The target is TrmB, a sugar-specific transcriptional regulator from Halobacteria, or possibly one domain of it: MQRPIQSNSPSGTGLSTMPADLESPRAKLVYLYLSTQGDASITDLQNGLEMKKLSLYSILGTLRERGLVDQDAERYRIA

The starting binder is a 113-residue nanobody: DVQLQASGGGSVQAGGSLRLSCVASQNLRNFITFGWYRQVPGSQRERVALILEDVTDYAGSVEGRFTISRDNAKNSIYLQMNNLKPEDSAVYYCRAGGPRSYWGQGTQVTVSS

Predicted complex (target, then binder):
Amino acid sequence: MQRPIQSNSPSGTGLSTMPADLESPRAKLVYLYLSTQGDASITDLQNGLEMKKLSLYSILGTLRERGLVDQDAERYRIA
Amino acid sequence: DVQLQASGGGSVQAGGSLRLSCVASQNLRNFITFGWYRQVPGSQRERVALILEDVTDYAGSVEGRFTISRDNAKNSIYLQMNNLKPEDSAVYYCRAGGPRSYWGQGTQVTVSS
Repeated sequence: MQRPIQSNSPSGTGLSTMPADLESPRAKLVYLYLSTQGDASITDLQNGLEMKKLSLYSILGTLRERGLVDQDAERYRIA
Repeated sequence: DVQLQASGGGSVQAGGSLRLSCVASQNLRNFITFGWYRQVPGSQRERVALILEDVTDYAGSVEGRFTISRDNAKNSIYLQMNNLKPEDSAVYYCRAGGPRSYWGQGTQVTVSS
């Protein structure tokens, strides 16, 4: 009988659970903006958070790599 | 119509404290982000602090000295500024953001050595 490998996954519920998984305040801001707005384009994020597009692409790439954000065409949303 | 009224500026000696207030004409829940910005003549406006829900972000030059907060019951956003330095002298503006951005008028902060 084999025991599954225990993963160290965060508990994904409650009002602020996802910010505890992110080390960067800017990454937390991007995540929370998407969770509040629904979905958003890069321009919406730039205007709402006043972050440069290069920074947003880097943050969104990291969030997508972690499975926290999905991208559909040019819009981003919480996964 | 959205209006933001910033206040609380003034003159203070270096090392002192000031608290800026920004009162919105609408419920704060109508917006997504809130921020404080500052500008000296001849320079671009600089973001000093941003808040979304309970998450904050600060410019490196004010980290540990300034605190942004909000009070939804009073439709107000605050900037507590401690250990002020002459380089903090500027006109400070509040902003409410989301699909559209709204700016307050400025309040002058002057820090003398």

The site is mostly helical. The nanobody's CDR2 lies against target Pro25, Leu29, Leu32 and Tyr33, while CDR1 meets Tyr33, Gln37 and Gly48. CDR3 and two framework residues, Tyr37 and Arg47, face the target's more polar stretch from Asn47 to Glu50. Numbering is sequential along each chain, with no antibody scheme applied.

Every structure and binding effect here is computed, and none is measured. Each variant is built on, and compared with, the best design so far, called the template.

## Variant 1: G98V

Q: Binder Gly98, in CDR3, only grazes target Tyr33 and Gly48. What does G98V do?

A: It underperforms in silico, and the prediction no longer settles on a binding arrangement. Glycine may be needed for its small size or backbone freedom, both of which valine sacrifices.

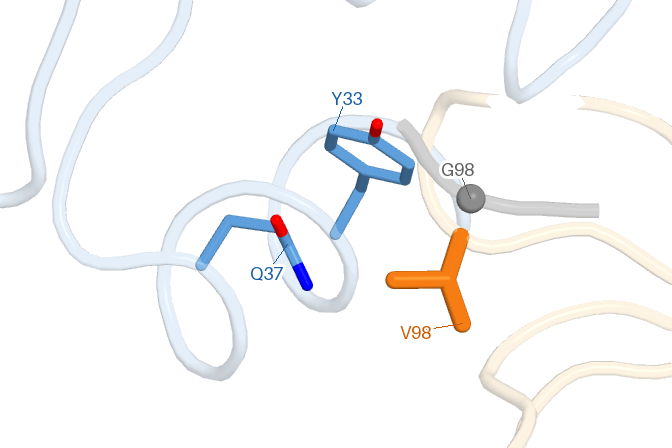
G98V near target Tyr33 and Gln37, with the old side chain in gray, the new one in orange and target residues in blue. Each close-up shows one of several predicted models, with close polar atoms joined by dashes; the discussion ignores those that don't recur across predictions.

## Variant 2: I32F+R95L

Q: In CDR1, Ile32 rests against target Tyr33 and Gln37. In CDR3, Arg95 lies along target Glu50, forms a salt bridge with it and hydrogen-bonds to the target's Asn47 backbone. How does I32F+R95L fare?

A: The pair underperforms, with no reliable placement on the target. Leucine cannot make arginine's polar bonds, and phenylalanine may be too bulky, but either mutation could be responsible.

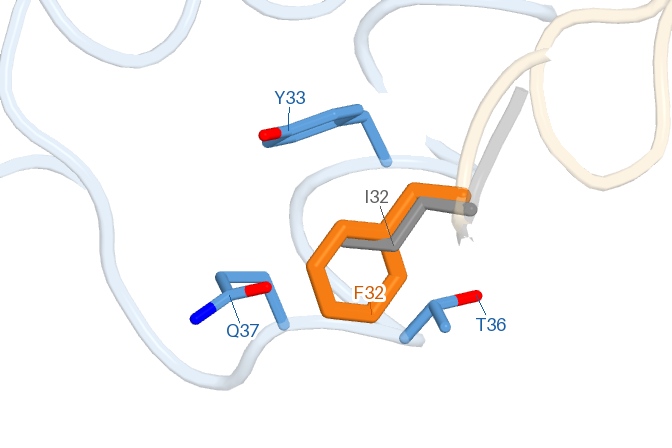
I32F overlaid on the template's pose, beside target Tyr33, Thr36 and Gln37.

## Variant 3: L52V+D57W

Q: Two CDR2 residues change in L52V+D57W. Leu52 contacts target Leu32 and Tyr33, and Asp57 contacts target Pro25 and Leu29. What follows?

A: The template outperforms this variant, whose docking is uncertain. Valine may fall short of the target's hydrophobic patch, while tryptophan replaces a small charged group with a large ring system. Their effects cannot be separated here.

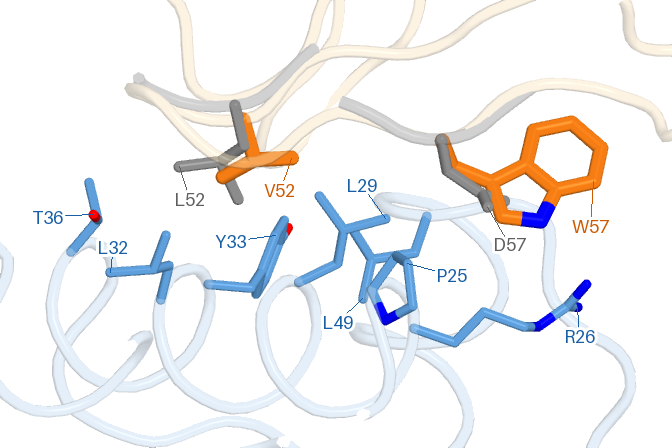
L52V+D57W overlaid on the template's pose, near target Pro25, Leu29, Leu32 and Tyr33.

## Variant 4: R95N

Q: R95N changes only the CDR3 arginine that bonds to target Asn47 and Glu50. Can a smaller polar residue do the job?

A: R95N underperforms in silico and yields no dependable complex. Asparagine can donate hydrogen bonds, but it is short and neutral, suggesting that this position needs reach, positive charge or both.

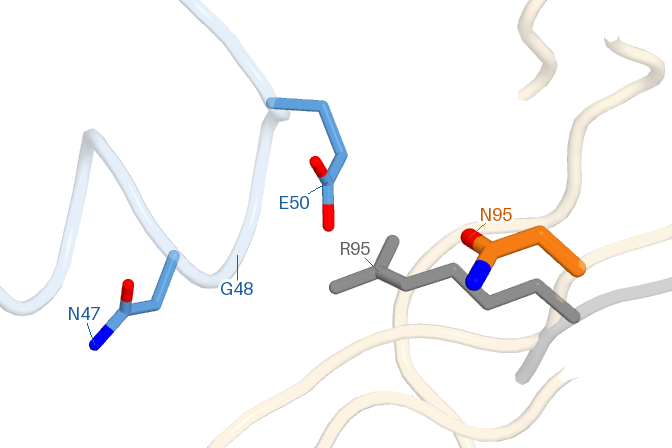
R95N beside target Asn47, Gly48 and Glu50.

## Variant 5: L52R

Q: What happens when L52R replaces the CDR2 leucine lying against target Leu32 and Tyr33?

A: The variant underperforms, and its position on the target is unresolved. Burying a charge among hydrophobic side chains is costly, which probably counts against arginine here.

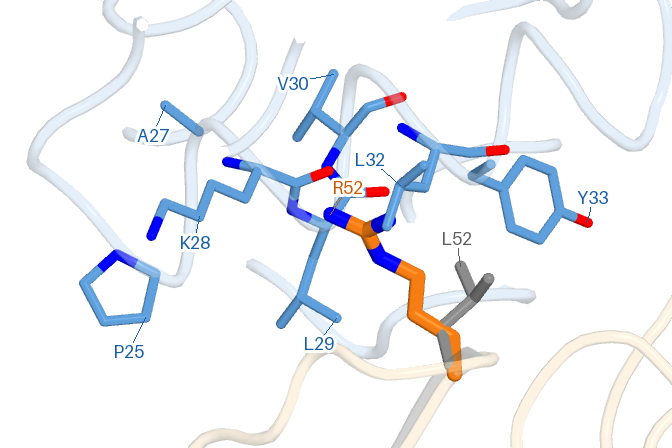
L52R overlaid on the template's pose, near target Leu29, Leu32 and Tyr33.

## Variant 6: T33V+D57S

Q: Thr33, in CDR1, touches target Tyr33 and hydrogen-bonds to the target's Gly48 backbone. Binder Asp57 sits against target Pro25 and Leu29. How does T33V+D57S compare?

A: In silico it underperforms, without a trustworthy binding geometry. Valine keeps threonine's shape but lacks its hydroxyl, and serine removes aspartate's charge. This pair alone cannot show which matters.

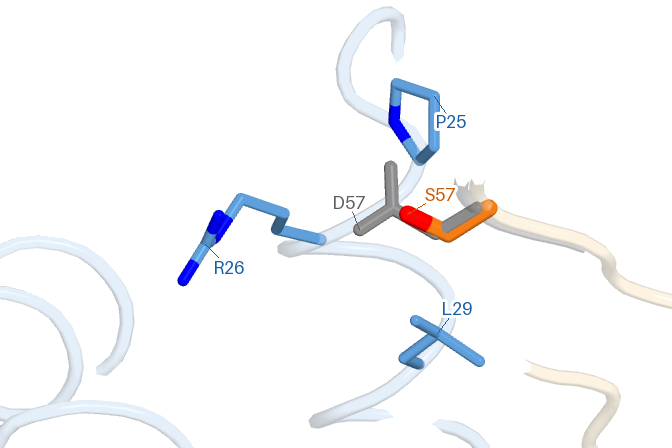
D57S overlaid on the template's pose, near target Pro25, Arg26 and Leu29.

## Variant 7: D57S

Q: What does D57S do on its own, at the CDR2 contact with target Pro25 and Leu29?

A: It too underperforms and leaves the complex ill-defined, so the previous result need not reflect on T33V. Both serine and tryptophan remove a negative charge that may complement nearby target Arg26.

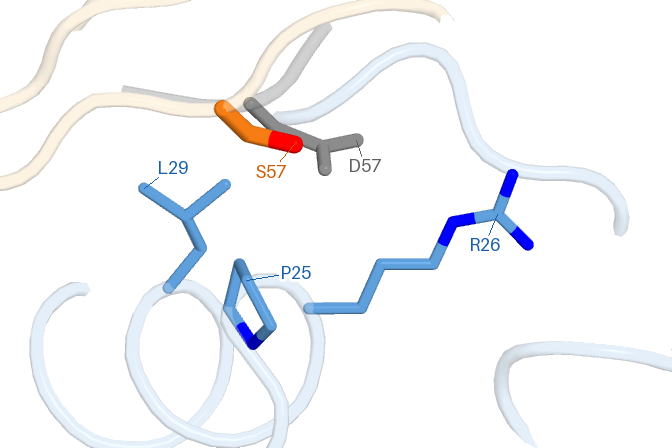
D57S beside target Pro25, Arg26 and Leu29.

## Variant 8: L52V+V55A

Q: L52V+V55A shortens two CDR2 side chains. Leu52 meets target Leu32 and Tyr33, while Val55 meets target Leu29 and Leu32. What is the effect?

A: The smaller pair underperforms, and no convincing bound arrangement emerges. Both mutations take hydrophobic surface away from the same patch, a plausible cause, though neither is tested alone.

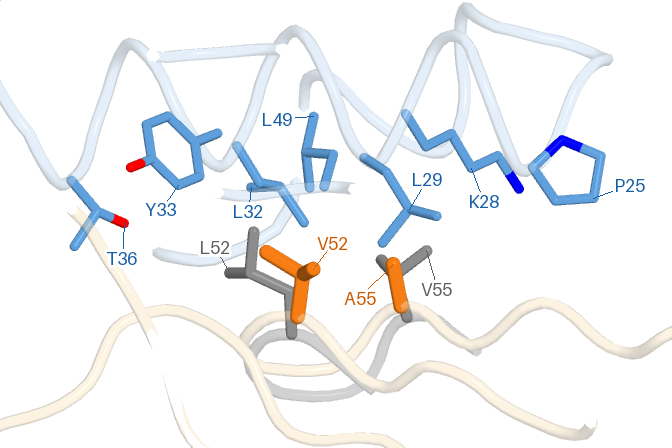
L52V+V55A overlaid on the template's pose, near target Leu29, Leu32 and Tyr33.

## Variant 9: E53Q+T56R

Q: At the edge of the CDR2 contact, Glu53 brushes target Thr36 and Thr56 brushes target Pro25. What comes of E53Q+T56R?

A: It outperforms in silico and becomes the template. Gln53 lightly touches target Leu15, Leu32 and Thr36, and Arg56 still only skims Pro25. Such faint contacts do not explain the gain. The loop's more positive charge might contribute, but neither mutation can take the credit alone.

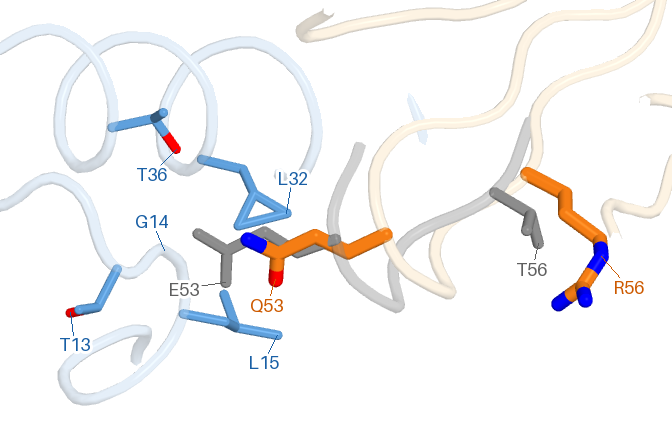
E53Q+T56R with target Leu15, Leu32 and Thr36.

## Variant 10: R95I

Q: In the new template, binder Arg95 still bonds to target Glu50 and the Asn47 backbone. How does R95I perform?

A: It underperforms by a wide margin, with no credible docking. Leucine, asparagine and isoleucine have now all accompanied setbacks here, the last two as single mutations. None offers the long, positively charged side chain that this polar spot appears to need.

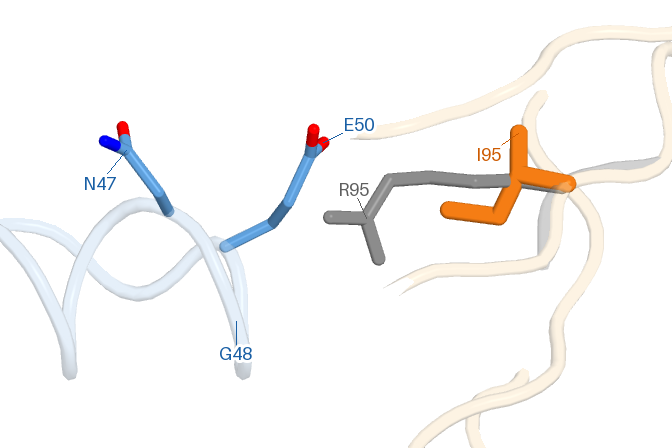
R95I overlaid on the template's pose, near target Asn47, Gly48 and Glu50.

## Variant 11: T33V+V55Y

Q: Binder Thr33 hydrogen-bonds to the target's Gly48 backbone, and binder Val55 now contacts target Lys28, Leu29 and Leu32. What does T33V+V55Y bring?

A: This variant strongly outperforms in silico, and both mutations carry forward. Val33 gives up the hydrogen bond and nestles against target Leu49. Tyr55 meets the same three residues as valine did, perhaps covering them more fully with its ring.

The wider interface shifts too. Binder Gln53 gains a hydrogen bond to target Thr36, while binder Arg95 and Ser101 gain bonds to the target backbone at Gly48 and Asn47, respectively. Framework Tyr37 and Arg47 lose their hydrogen bonds to target Glu50 and Leu49, but Arg47 also escapes the like charge of target Arg26. The gain belongs to the pair.

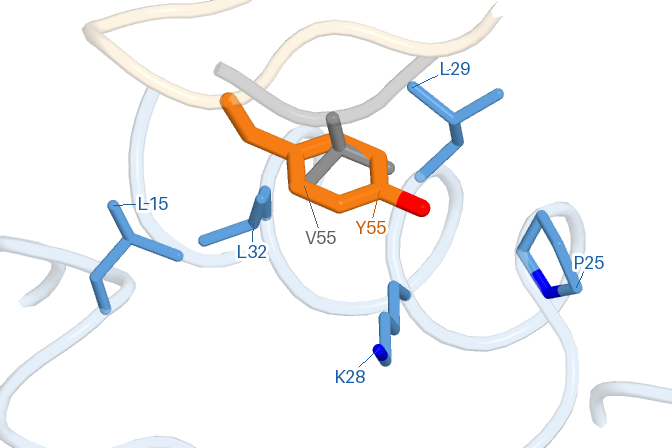
V55Y among target Leu15, Pro25, Lys28, Leu29 and Leu32.

## Variant 12: D54E

Q: Asp54, in CDR2, makes no lasting contact with the target. Does D54E change anything?

A: It performs on par with the template, which stays in place. Glu54 also keeps clear of the target and preserves the charge, so little change makes sense. Binder Val33 loses touch with target Leu49 at no evident cost.

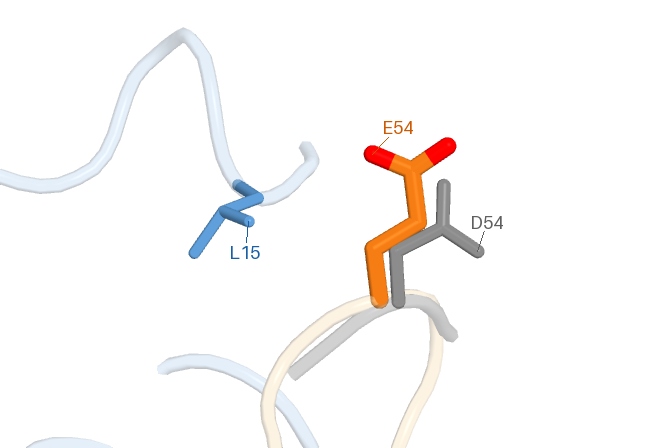
D54E with target Leu15.

## Variant 13: Y55V+R100D

Q: Binder Tyr55 covers target Lys28, Leu29 and Leu32, whereas Arg100 in CDR3 has no stable target partner. How does Y55V+R100D turn out?

A: It underperforms heavily. Val55 reaches the same three residues, and Asp100 remains unengaged. Binder Ser101 loses its bond to target Asn47. Target Arg26 gains a salt bridge with binder Asp57 but again sits near binder Arg47.

The result fits a benefit from tyrosine's larger surface. However, the charge reversal at binder position 100 could also hurt, especially with the acidic Glu50 in the target site.

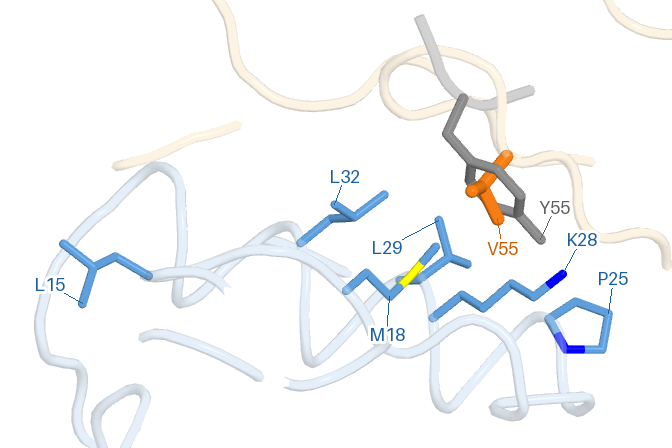
Y55V among target Leu15, Lys28, Leu29 and Leu32.

## Variant 14: I32E+S101G

Q: Binder Ile32 now rests on target Tyr33, Thr36 and Gln37, and Ser101 in CDR3 hydrogen-bonds to the target's Asn47 backbone. What about I32E+S101G?

A: The template far outperforms it, and the variant has no well-defined binding mode. Glutamate puts a charge where a hydrophobic side chain fitted, while glycine removes a hydroxyl and may loosen the loop. Either could be costly.

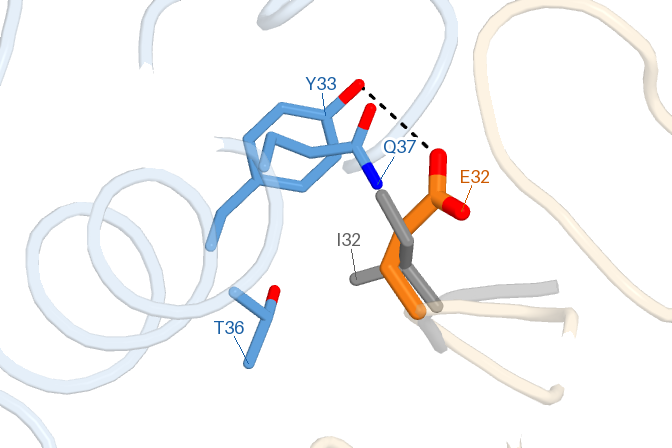
I32E beside target Tyr33, Thr36 and Gln37.

## Variant 15: D54P+S101P

Q: D54P+S101P places prolines at binder Asp54, which stands clear of the target, and binder Ser101, which bonds to target Asn47. How do the loops respond?

A: The variant underperforms sharply in silico. Pro54 makes no lasting contact, and Pro101 touches target Asn47 but cannot donate a hydrogen bond. Three packing contacts disappear: binder Ile32 with target Thr36, Val33 with Leu49, and Leu52 with Leu29.

Framework Tyr37 and Arg47 regain their hydrogen bonds, and binder Gly98 forms a backbone bond with target Gly48, yet these do not compensate. One or both prolines may distort the loops.

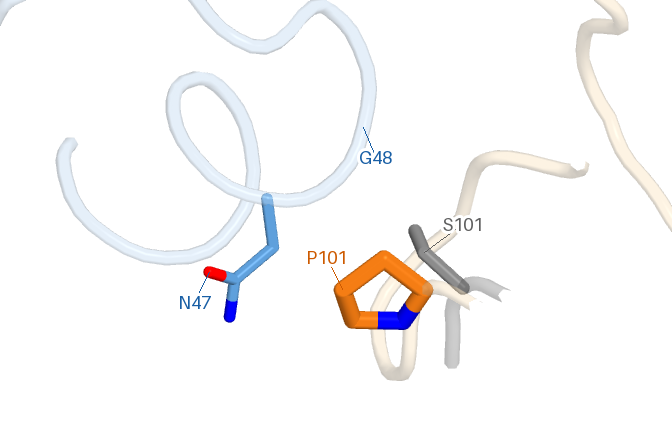
S101P beside target Asn47 and Gly48.

## Variant 16: I32K+G98T

Q: Binder Ile32 contacts target Tyr33, Thr36 and Gln37, and the backbone of binder Gly98 now hydrogen-bonds to target Tyr33. Where does I32K+G98T land?

A: It underperforms badly, and the prediction cannot place it with confidence. Lysine, like glutamate, brings charge to a packing position. Threonine is branched like the valine tried earlier at position 98 and may similarly crowd the loop. The blame cannot be divided.

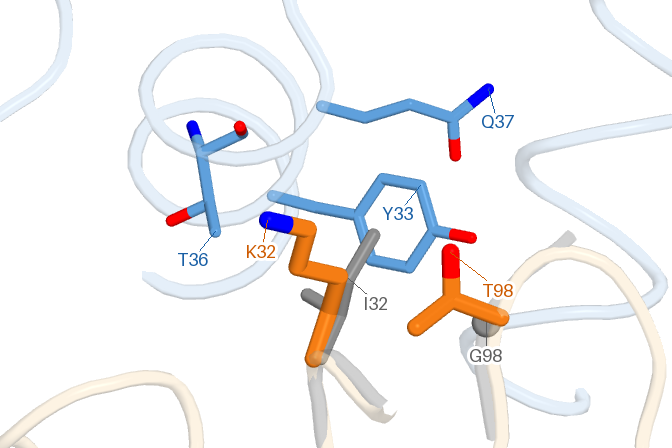
I32K+G98T overlaid on the template's pose, near target Tyr33, Thr36 and Gln37.

## Variant 17: S101N

Q: S101N swaps an amide for the CDR3 serine that hydrogen-bonds to the target's Asn47 backbone. What is the result?

A: S101N outperforms in silico and becomes the template. Asn101 keeps the bond to target Asn47. Framework Tyr37 again hydrogen-bonds to target Glu50, while framework Arg47 bonds to the target's Leu49 backbone and adds a salt bridge with Glu50. Binder Val33 leaves target Leu49, and binder Gly98 loses its bond to target Tyr33.

Asparagine may let the nanobody settle against Glu50 without releasing Asn47, a hold that the proline variant lost even as it regained the framework hydrogen bonds.

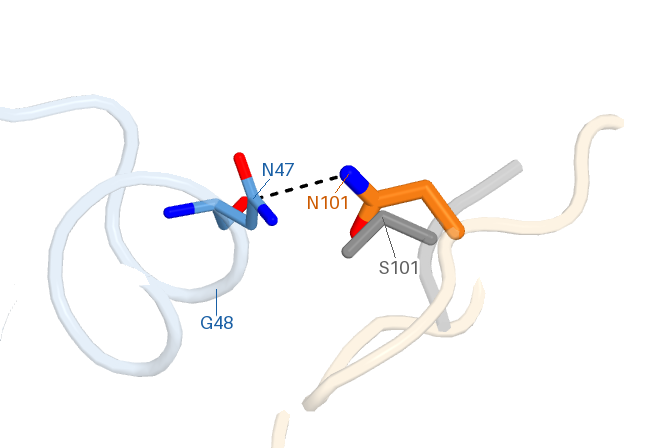
S101N beside target Asn47 and Gly48.

## The resulting design

The best design overall carries T33V+E53Q+V55Y+T56R+S101N. It far outperforms the starting nanobody in silico, and its interface is predicted with confidence.

Its sequence is: DVQLQASGGGSVQAGGSLRLSCVASQNLRNFIVFGWYRQVPGSQRERVALILQDYRDYAGSVEGRFTISRDNAKNSIYLQMNNLKPEDSAVYYCRAGGPRNYWGQGTQVTVSS

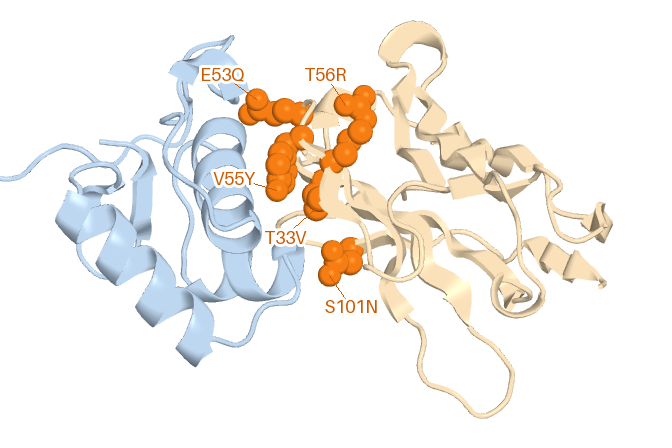
The final complex, with the target in pale blue, the binder in pale orange and the side chains that differ from the start as orange spheres.

## What this target wants

The predictions favor broad, uncharged coverage of the target's helical face. Binder Leu50, Leu52 and Tyr55 share target Leu29, with Leu52 extending to target Leu32 and Tyr33, and Tyr55 to Leu15, Lys28 and Leu32. Binder Ile32 supplies a medium-sized hydrophobic contact with target Tyr33, Thr36 and Gln37. At the rim, the amide of binder Gln53 hydrogen-bonds to target Ser35 and Thr36.

Along target Asn47 to Glu50, the predictions favor hydrogen-bond donors and positive charge. Binder Arg95 has the clearest support, bonding to the target's Asn47 and Gly48 backbone and pairing with Glu50. Binder Asn101 also holds Asn47, while framework Tyr37 and Arg47 engage Glu50.

Single mutations argue against replacing binder Arg95 with a shorter neutral residue, putting arginine at 52, swapping Asp57 for serine or adding valine at Gly98. Paired mutations suggest, less firmly, avoiding charges at binder position 32, smaller side chains at 52 and 55, and prolines at 54 and 101. Whether any of these designs really binds remains untested.